# Reading a minibinder's interface with PhnH

The target is PhnH, a phosphonate C-P lyase system protein from Solibacillus. All structures and binding effects here are model predictions, and experiments might disagree.

Target sequence: METVHFTQQTFRSLMECFSRPGDQQRLEQSQEITGLYSATVSACLTLLDGEVSFYVANECPVIQSEIRAWTGAKLASVDLADFIIISADCSEKQAQLALQHAKVGNLIDPQLSATILYEMTDHIGNIVHLQGPGIQHSKAVELNVPEQWLQLREMKNNEFPLGVDVLLINSNSEIITLPRTTKIQEVKQSWHT

Starting binder: MEQNDARRDLKEAFREKLKELLEFKLEYAYPDDEDVVYDDFSEVAKDLLDELEEEFEELEKEE

Backbone model:
């Protein structure tokens, strides 16, 4: 199932996605972990090992133990974790608290920040306008992320170069990134009924 | 070299290349001319992926 070629292919997609925020990429599906999308597992299998730490926002013991078992990564508190997993089952409050307490790095080493893996659901949509490195002028995209969470992210990234980088993942193994340098200029709610 | 150690080296390389891309974006987060830096990010990502493939081939030779 997991091979060196699988992780190399997944990493190519992650790099391409981070180089062009707002552009959608697709990850290969991997082994299932109860409570996570397949693409979230693919990202964990590619990026996590015993040299890094993670936090699970809903604190689900099954998710915690399976990530540890598959990757060897260390479970840590939200303020120390290198990777933060906000699964689809998280409450909005759990998702907000995880973001609020995520580490943002420091001026000497801004990359000591958290990377957030956020699982989007199909029930909440907001059209946003993105600007920043890797985007020509402005790009309008639909993000299935609550407006309040997006506003908190903008505030979290307010003190450049400090902040967090976000990988958004849907249930169809599609990904979009919001590195800390990507600015959200407008938010307009959309309804999917 | 143990198989687990080779896999850790590869994942460390992945994280370092992603870190390098994101650090490059920090250098150009507030450019005077956004169009000038747009094309450069695609080339940086491609160059980092090419460097990674070379490191990956070296790890495979140790098997």
């Amino acid at each position: 199932m997991e091979t060196v070629h699988f992780t190399q292919q997944t990493f190519r997609s992650l790099m391409e996605c981070f180089s062009r925020p707002g552009d959608q990429q697709r990850l290969e599906q991997s082994q299932e972990i109860t409570g996570l999308y397949s693409a979230t597992v693919s990202a964990c299998l590619t990026l996590l090992d015993g040299e890094v730490s993670f936090y699970v926002a809903n604190e689900c013991p099954v998710i915690q133990s399976e990530i540890r078992a598959w990757t060897g990564a260390k479970l840590a508190s939200v303020d120390l974790a290198d990777f933060i997993i906000i699964s689809a089952d998280c409450s909005e409050k759990q998702a907000q608290l995880a973001l609020q307490h995520a580490k943002v790095g420091n001026l000497i080493d801004p990359q000591l920040s958290a990377t957030i893996l956020y699982e989007m659901t199909d029930h909440i949509g907001n059209i946003v306008h993105l600007q920043g490195p890797g985007i020509q002028h402005s790009k309008a995209v639909e993000l299935n992320v609550p407006e309040q969470w997006l506003q908190l992210r903008e505030m979290k990234n307010n003190e450049f170069p400090l902040g967090v980088d976000v990988l958004l993942i849907n249930s169809n193994s599609e990904i979009i990134t919001l590195p800390r340098t990507t600015k959200i200029q407008e938010v307009k709610q959309s309804w999917h009924t | 070299m143990e198989q687990n150690d080779a896999r850790r080296d590869l994942k460390e390389a992945f994280r370092e290349k992603l870190k390098e891309l994101l650090e490059f974006k920090l250098e150009y987060a507030y450019p005077d001319d956004e169009d000038v830096v747009y094309d450069d990010f695609s080339e940086v990502a491609k160059d980092l992926l090419d460097e990674l493939e070379e490191e990956f081939e070296e790890l495979e030779k140790e098997e």

The 63-residue binder has two helices. The first lays F14, L18 and L21 along target F11, M15 and F18, while the second adds L48, L49 and L52 alongside. Residues belong to the binder unless marked as the target's. Each design mutates the parent sequence, meaning the best so far.

## K17->L, L21->E, E23->K, F56->S

K17 touches target F11; L21, target M15, F18 and S19; E23, target Q111; and F56, target V4, H5 and Q8. Would this design be preferred over the parent sequence?

Prediction: No, the parent binds better. No reliable pose emerges. Placing a charge against a hydrophobic patch at position 21 may contribute.

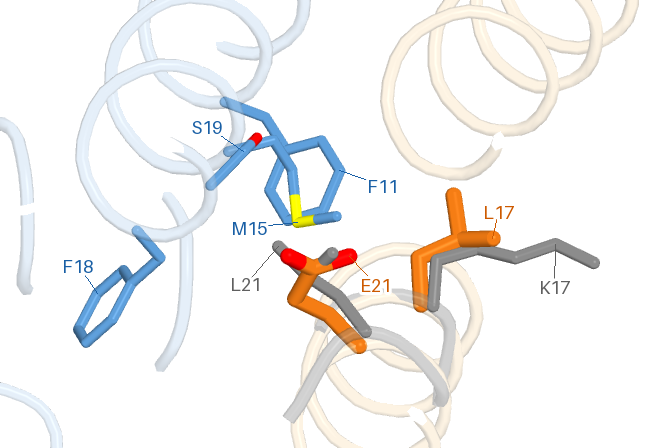
L21->E and K17->L near target F11, M15 and F18, with old side chains gray, new ones orange and target residues blue. In every panel, a dashed line is a polar contact in that particular model; some don't hold up in repeat predictions, and the text doesn't count them.

## R15->L, L26->Y, Y28->W, F56->L

R15 pairs with target D49, L26 nestles against target F160 and P161, Y28 grazes target P133, and F56 meets target V4. Do these mutations give the target a stronger partner?

Prediction: No, a far weaker one, with no dependable placement. Losing the salt bridge or crowding position 26 could be responsible.

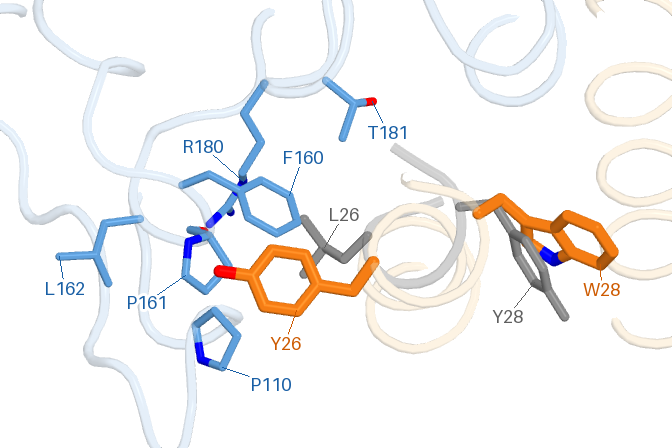
L26->Y and Y28->W, overlaid on the parent's pose, near target F160 and P161.

## F14->H

F14 rests on target T7, Q8, F11 and T46. True or false: this mutation changes binding very little.

Prediction: False; binding improves, and this becomes the parent sequence. Histidine keeps most of the packing and hydrogen-bonds to the target T46 backbone, suggesting that a polar ring suits this partly polar site.

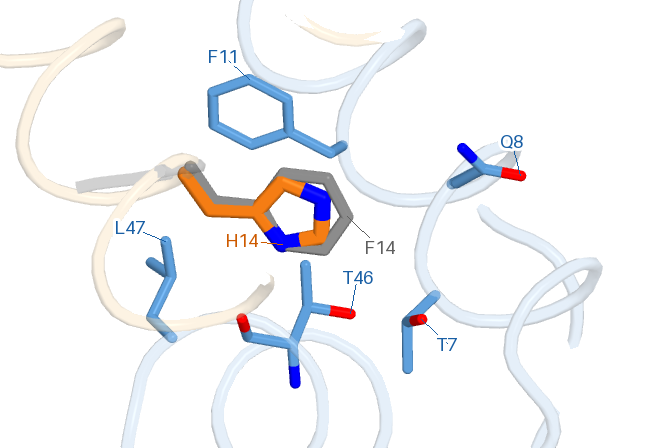
F14->H beside target T7, F11 and T46.

## K11->N, H14->V, D35->S, V37->T

K11 pairs with target E2, and H14 bonds to target T46. D35 brushes target H137, while V37 has no lasting contact. Is this design a poorer binder than its parent?

Prediction: Yes, poorer. N11 still bonds to the target's backbone, but the salt bridge and histidine's hydrogen bond disappear, plausibly explaining the decline.

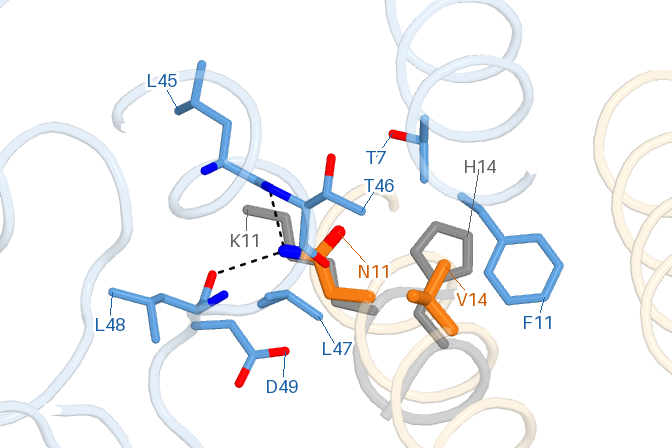
K11->N and H14->V near target L45, T46 and L48.

## R15->F, F41->Y, L52->K, E53->Q

R15 and E53 form salt bridges with target D49 and R12, respectively. F41 covers target S19 and P133, and L52 meets target F11. Would this design be favored over its parent?

Prediction: No, the parent binds far better. The pose is uncertain, but removing both charge pairs is probably costly.

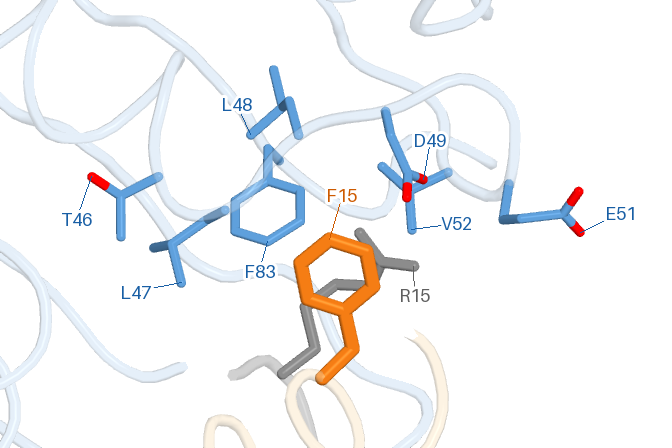
R15->F, overlaid on the parent's pose, near target L47, D49 and V52.

## E12->Y, L21->H, L22->Y

E12 skims target D49. L21 and L22 both touch target F18, with L22 also reaching target D165 and P179. Does the target gain a stronger partner?

Prediction: No, a much weaker one, without a convincing pose. Polar rings may fit poorly where the leucines sit.

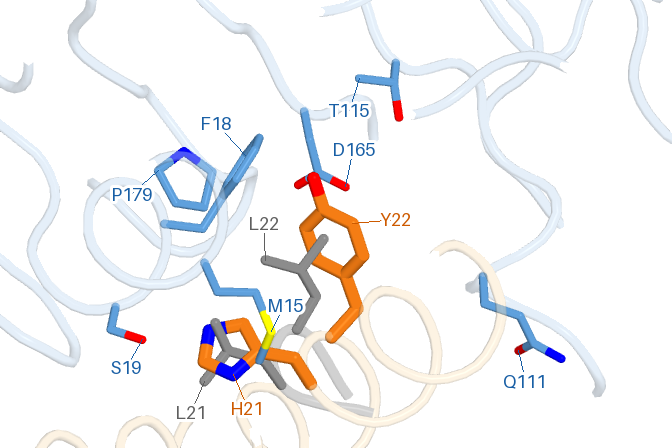
L21->H and L22->Y around target M15, F18 and D165.

## L22->H, A29->R, L52->A, F56->A

L22 contacts target F18, D165 and P179; A29, target F160 and T181; L52, target F11; and F56, target V4. True or false: binding barely changes.

Prediction: False; binding deteriorates. H22 loses target P179, and H14 loses its bond to target T46. The alanines probably also bury less surface.

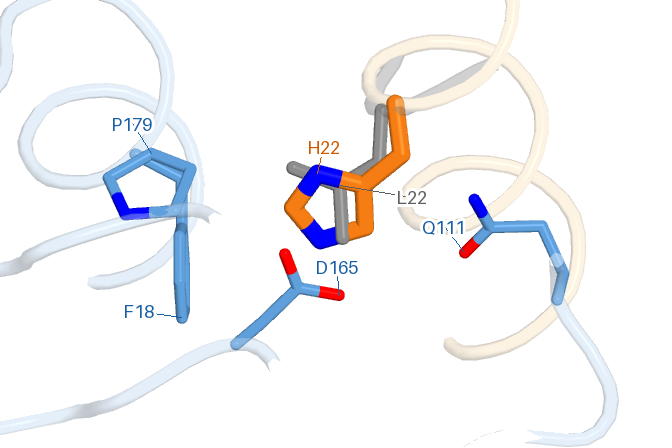
L22->H near target F18, D165 and P179.

## A29->K, F41->V, E60->K

A29 touches target F160 and T181, F41 lies on target S19 and P133, and E60 makes no regular contact. Is this design a poorer binder?

Prediction: No, it is better and becomes the parent sequence. V41 keeps both contacts, K60 reaches target V4, and K29 settles on nothing. No single mutation can be credited.

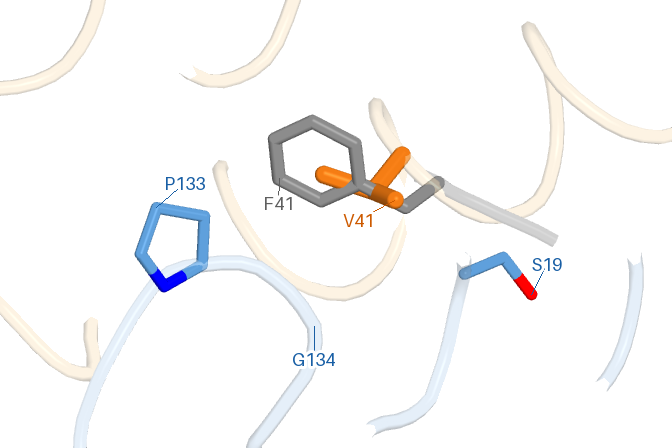
F41->V beside target S19 and P133.

## K25->M

K25 hydrogen-bonds to the backbone of target F18 and P133. Would methionine be preferred?

Prediction: No; they bind about equally, so K25 stays. Methionine lies against target P21 and P133, and its packing may offset the missing hydrogen bonds.

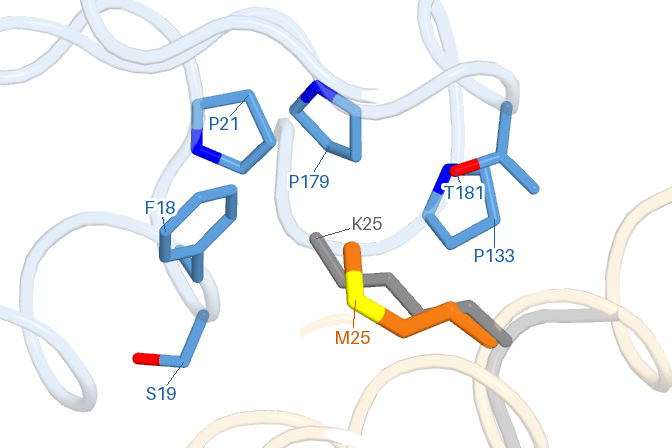
K25->M among target F18, P21 and P133.

## L26->I

L26 fits among target P110, F160, P161 and R180. Does isoleucine make a stronger partner?

Prediction: No, a far weaker one. I26 keeps target F160 and R180 but misses both prolines. The two side chains are equally large, so branching nearer the backbone probably spoils the fit.

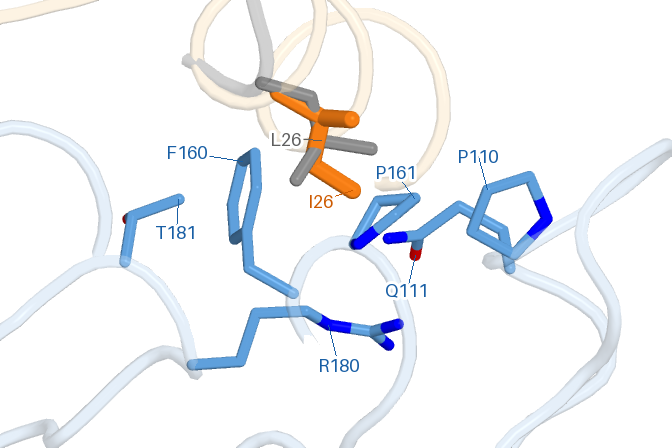
L26->I among target P110, F160, P161 and R180.

## E12->R, E23->H, Y30->M, P31->D

E12 sits near acidic target D49 and E51, and E23 near target D109. Y30 touches target K183, while P31 is free. True or false: these mutations hardly affect binding.

Prediction: False; binding improves, giving a new parent sequence. R12 and R15 now pair with target E51, H23 retains target Q111, and M30 and D31 make no stable contact. Relieving charge repulsion probably helps, though its share is not isolated.

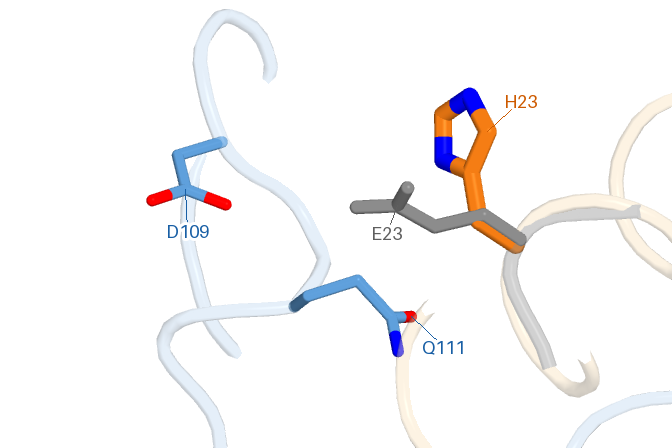
E23->H near target D109 and Q111.

## R12->K, K25->I, L26->I, E63->V

R12 pairs with target E51, K25 bonds to target F18 and P133, L26 occupies its proline-lined pocket, and E63 bonds to target V4 and H5. Is this design a poorer binder?

Prediction: Yes, poorer. These polar links vanish, and I26 again misses the prolines, so several losses could contribute.

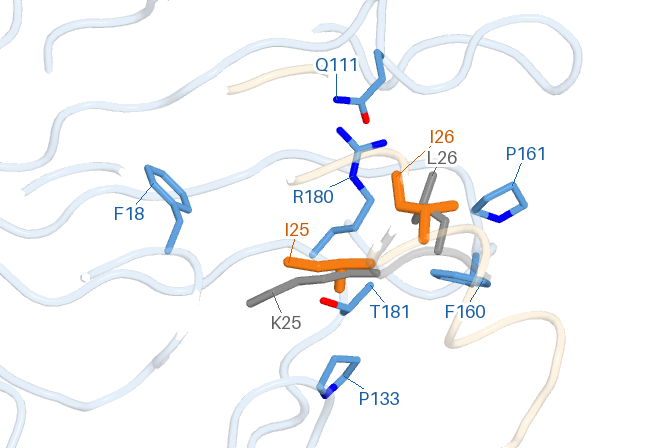
L26->I and K25->I near target P133, F160 and P161.

## L22->N, L26->F, V41->Y

L22 touches target F18 and D165, L26 sits against target F160 and P161, and V41 meets target S19. Would this design be preferred?

Prediction: No, the parent binds better. N22 gains a hydrogen bond to target D165 and Y41 spreads further, but F26 touches only target P133. Vacating the pocket may outweigh those gains.

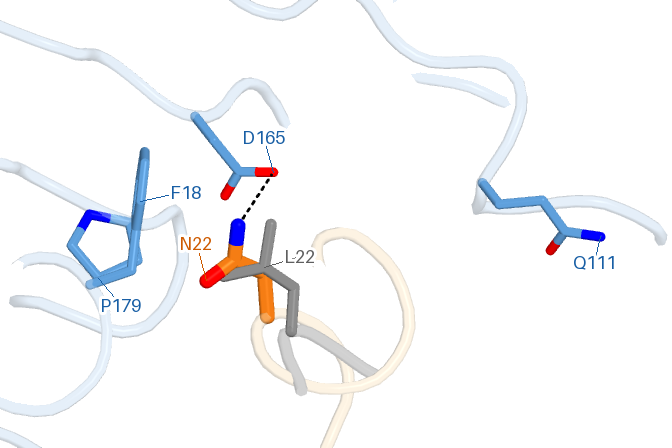
L22->N beside target F18 and D165.

## D50->Q

D50, on the second helix, has no persistent target contact. Does glutamine give a stronger partner?

Prediction: No, a roughly equivalent one, and D50 stays. Q50 also remains unengaged, which probably explains the tolerance.

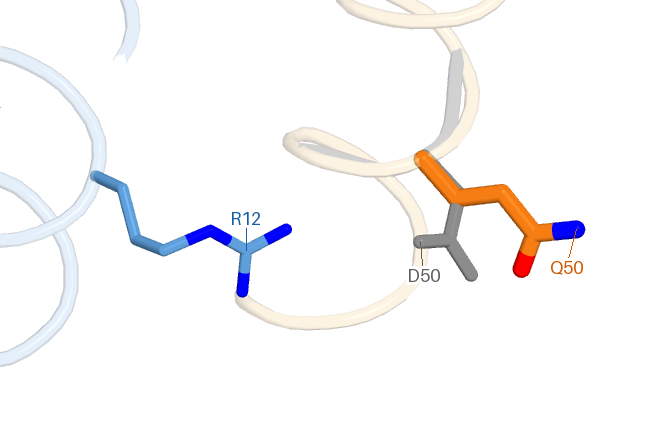
D50->Q with target R12.

## L52->H

L52 leans on target F11. True or false: histidine changes binding very little.

Prediction: False; binding deteriorates. H52 still touches that ring and bonds to target Q8, but L18 loses target F11. The new bond apparently cannot repay disturbed hydrophobic packing.

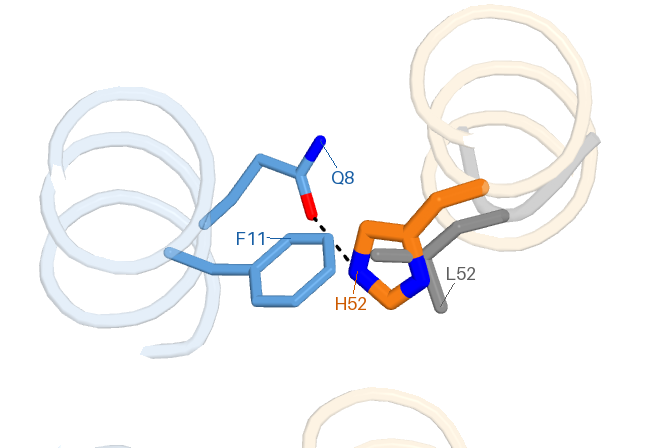
L52->H beside target Q8 and F11.

## L49->V, E53->D, E55->I

L49 spans target F11, R12 and M15, E53 pairs with target R12, and E55 is unengaged. Is this design a poorer binder?

Prediction: Yes, far poorer. D53 keeps the salt bridge, but V49 loses target F11 and H14 loses its bond to target T46. Shorter side chains may unsettle the helices' seating.

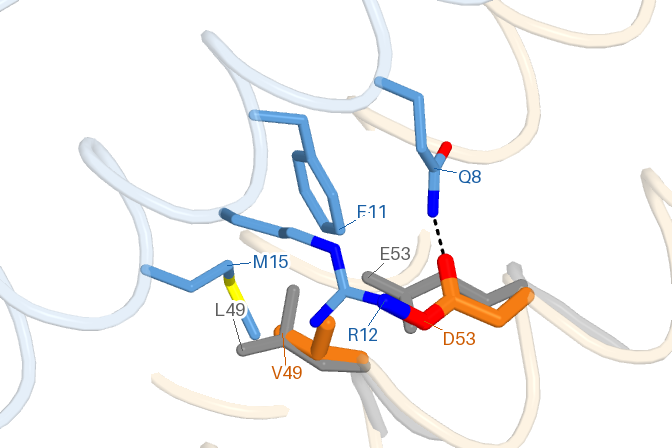
L49->V and E53->D near target F11, R12 and M15.

## V36->Y

V36 has no consistent target contact. Would tyrosine be preferred?

Prediction: No, the parent binds better. Y36 only grazes target H137, while E34 and D35 lose their bonds to target H137 and Q136. The larger ring may shift this end of the helix.

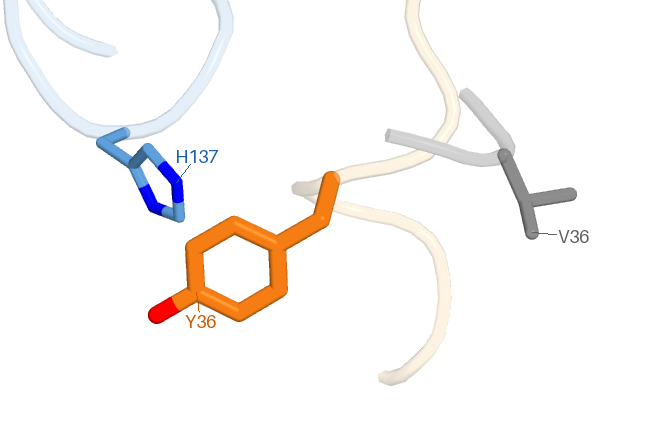
V36->Y near target H137, with the old binder overlaid on the new pose.

## Q3->E, V36->Y, L52->H

Q3 and V36 lack regular contacts, and L52 rests on target F11. Do these mutations make a stronger partner?

Prediction: No, a much weaker one. E3 sits near like-charged target E2, Y36 touches target P133, and H52 again bonds to target Q8. Two individually unfavorable mutations probably compound, perhaps with added repulsion.

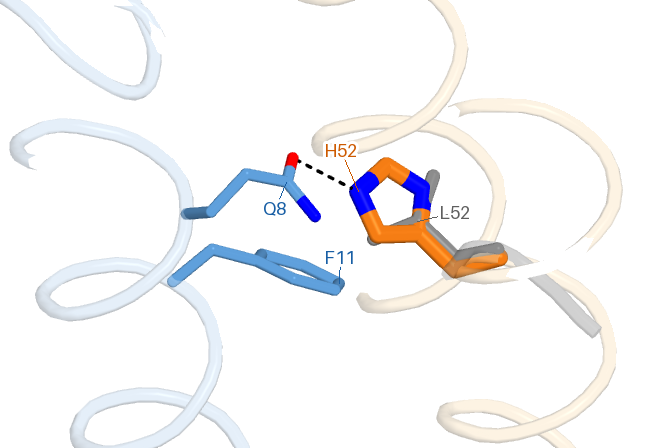
L52->H next to target Q8 and F11.

## The resulting design

The best design carries E12->R, F14->H, E23->H, A29->K, Y30->M, P31->D, F41->V and E60->K. It has a confidently modelled interface and is predicted to bind far better than the start.

Final binder: MEQNDARRDLKRAHREKLKELLHFKLEYKMDDDEDVVYDDVSEVAKDLLDELEEEFEELKKEE

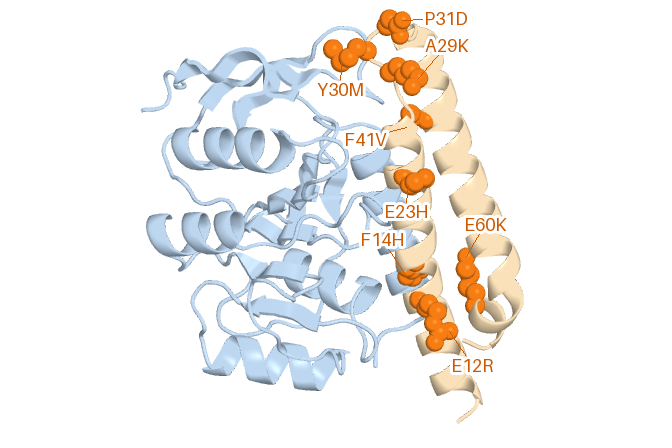
The final complex, with the target pale blue, the binder pale orange and mutated side chains as orange spheres.

## What this target wants

The predictions favor leucines at 18, 21, 22, 49 and 52 across target F11, M15 and F18, and specifically leucine at 26, against target P110, F160 and P161. Histidine at 14 combines packing with a backbone hydrogen bond. Positive side chains at 11, 12 and 15 complement target E2, D49 and E51, while E53 pairs with target R12, although these charges were only varied alongside other mutations.

Methionine at 25 and glutamine at 50 appear tolerated. The predictions argue against isoleucine at 26, tyrosine at 36, acids facing the target's acidic loops, and trading hydrophobic packing for a hydrogen bond, as at 52.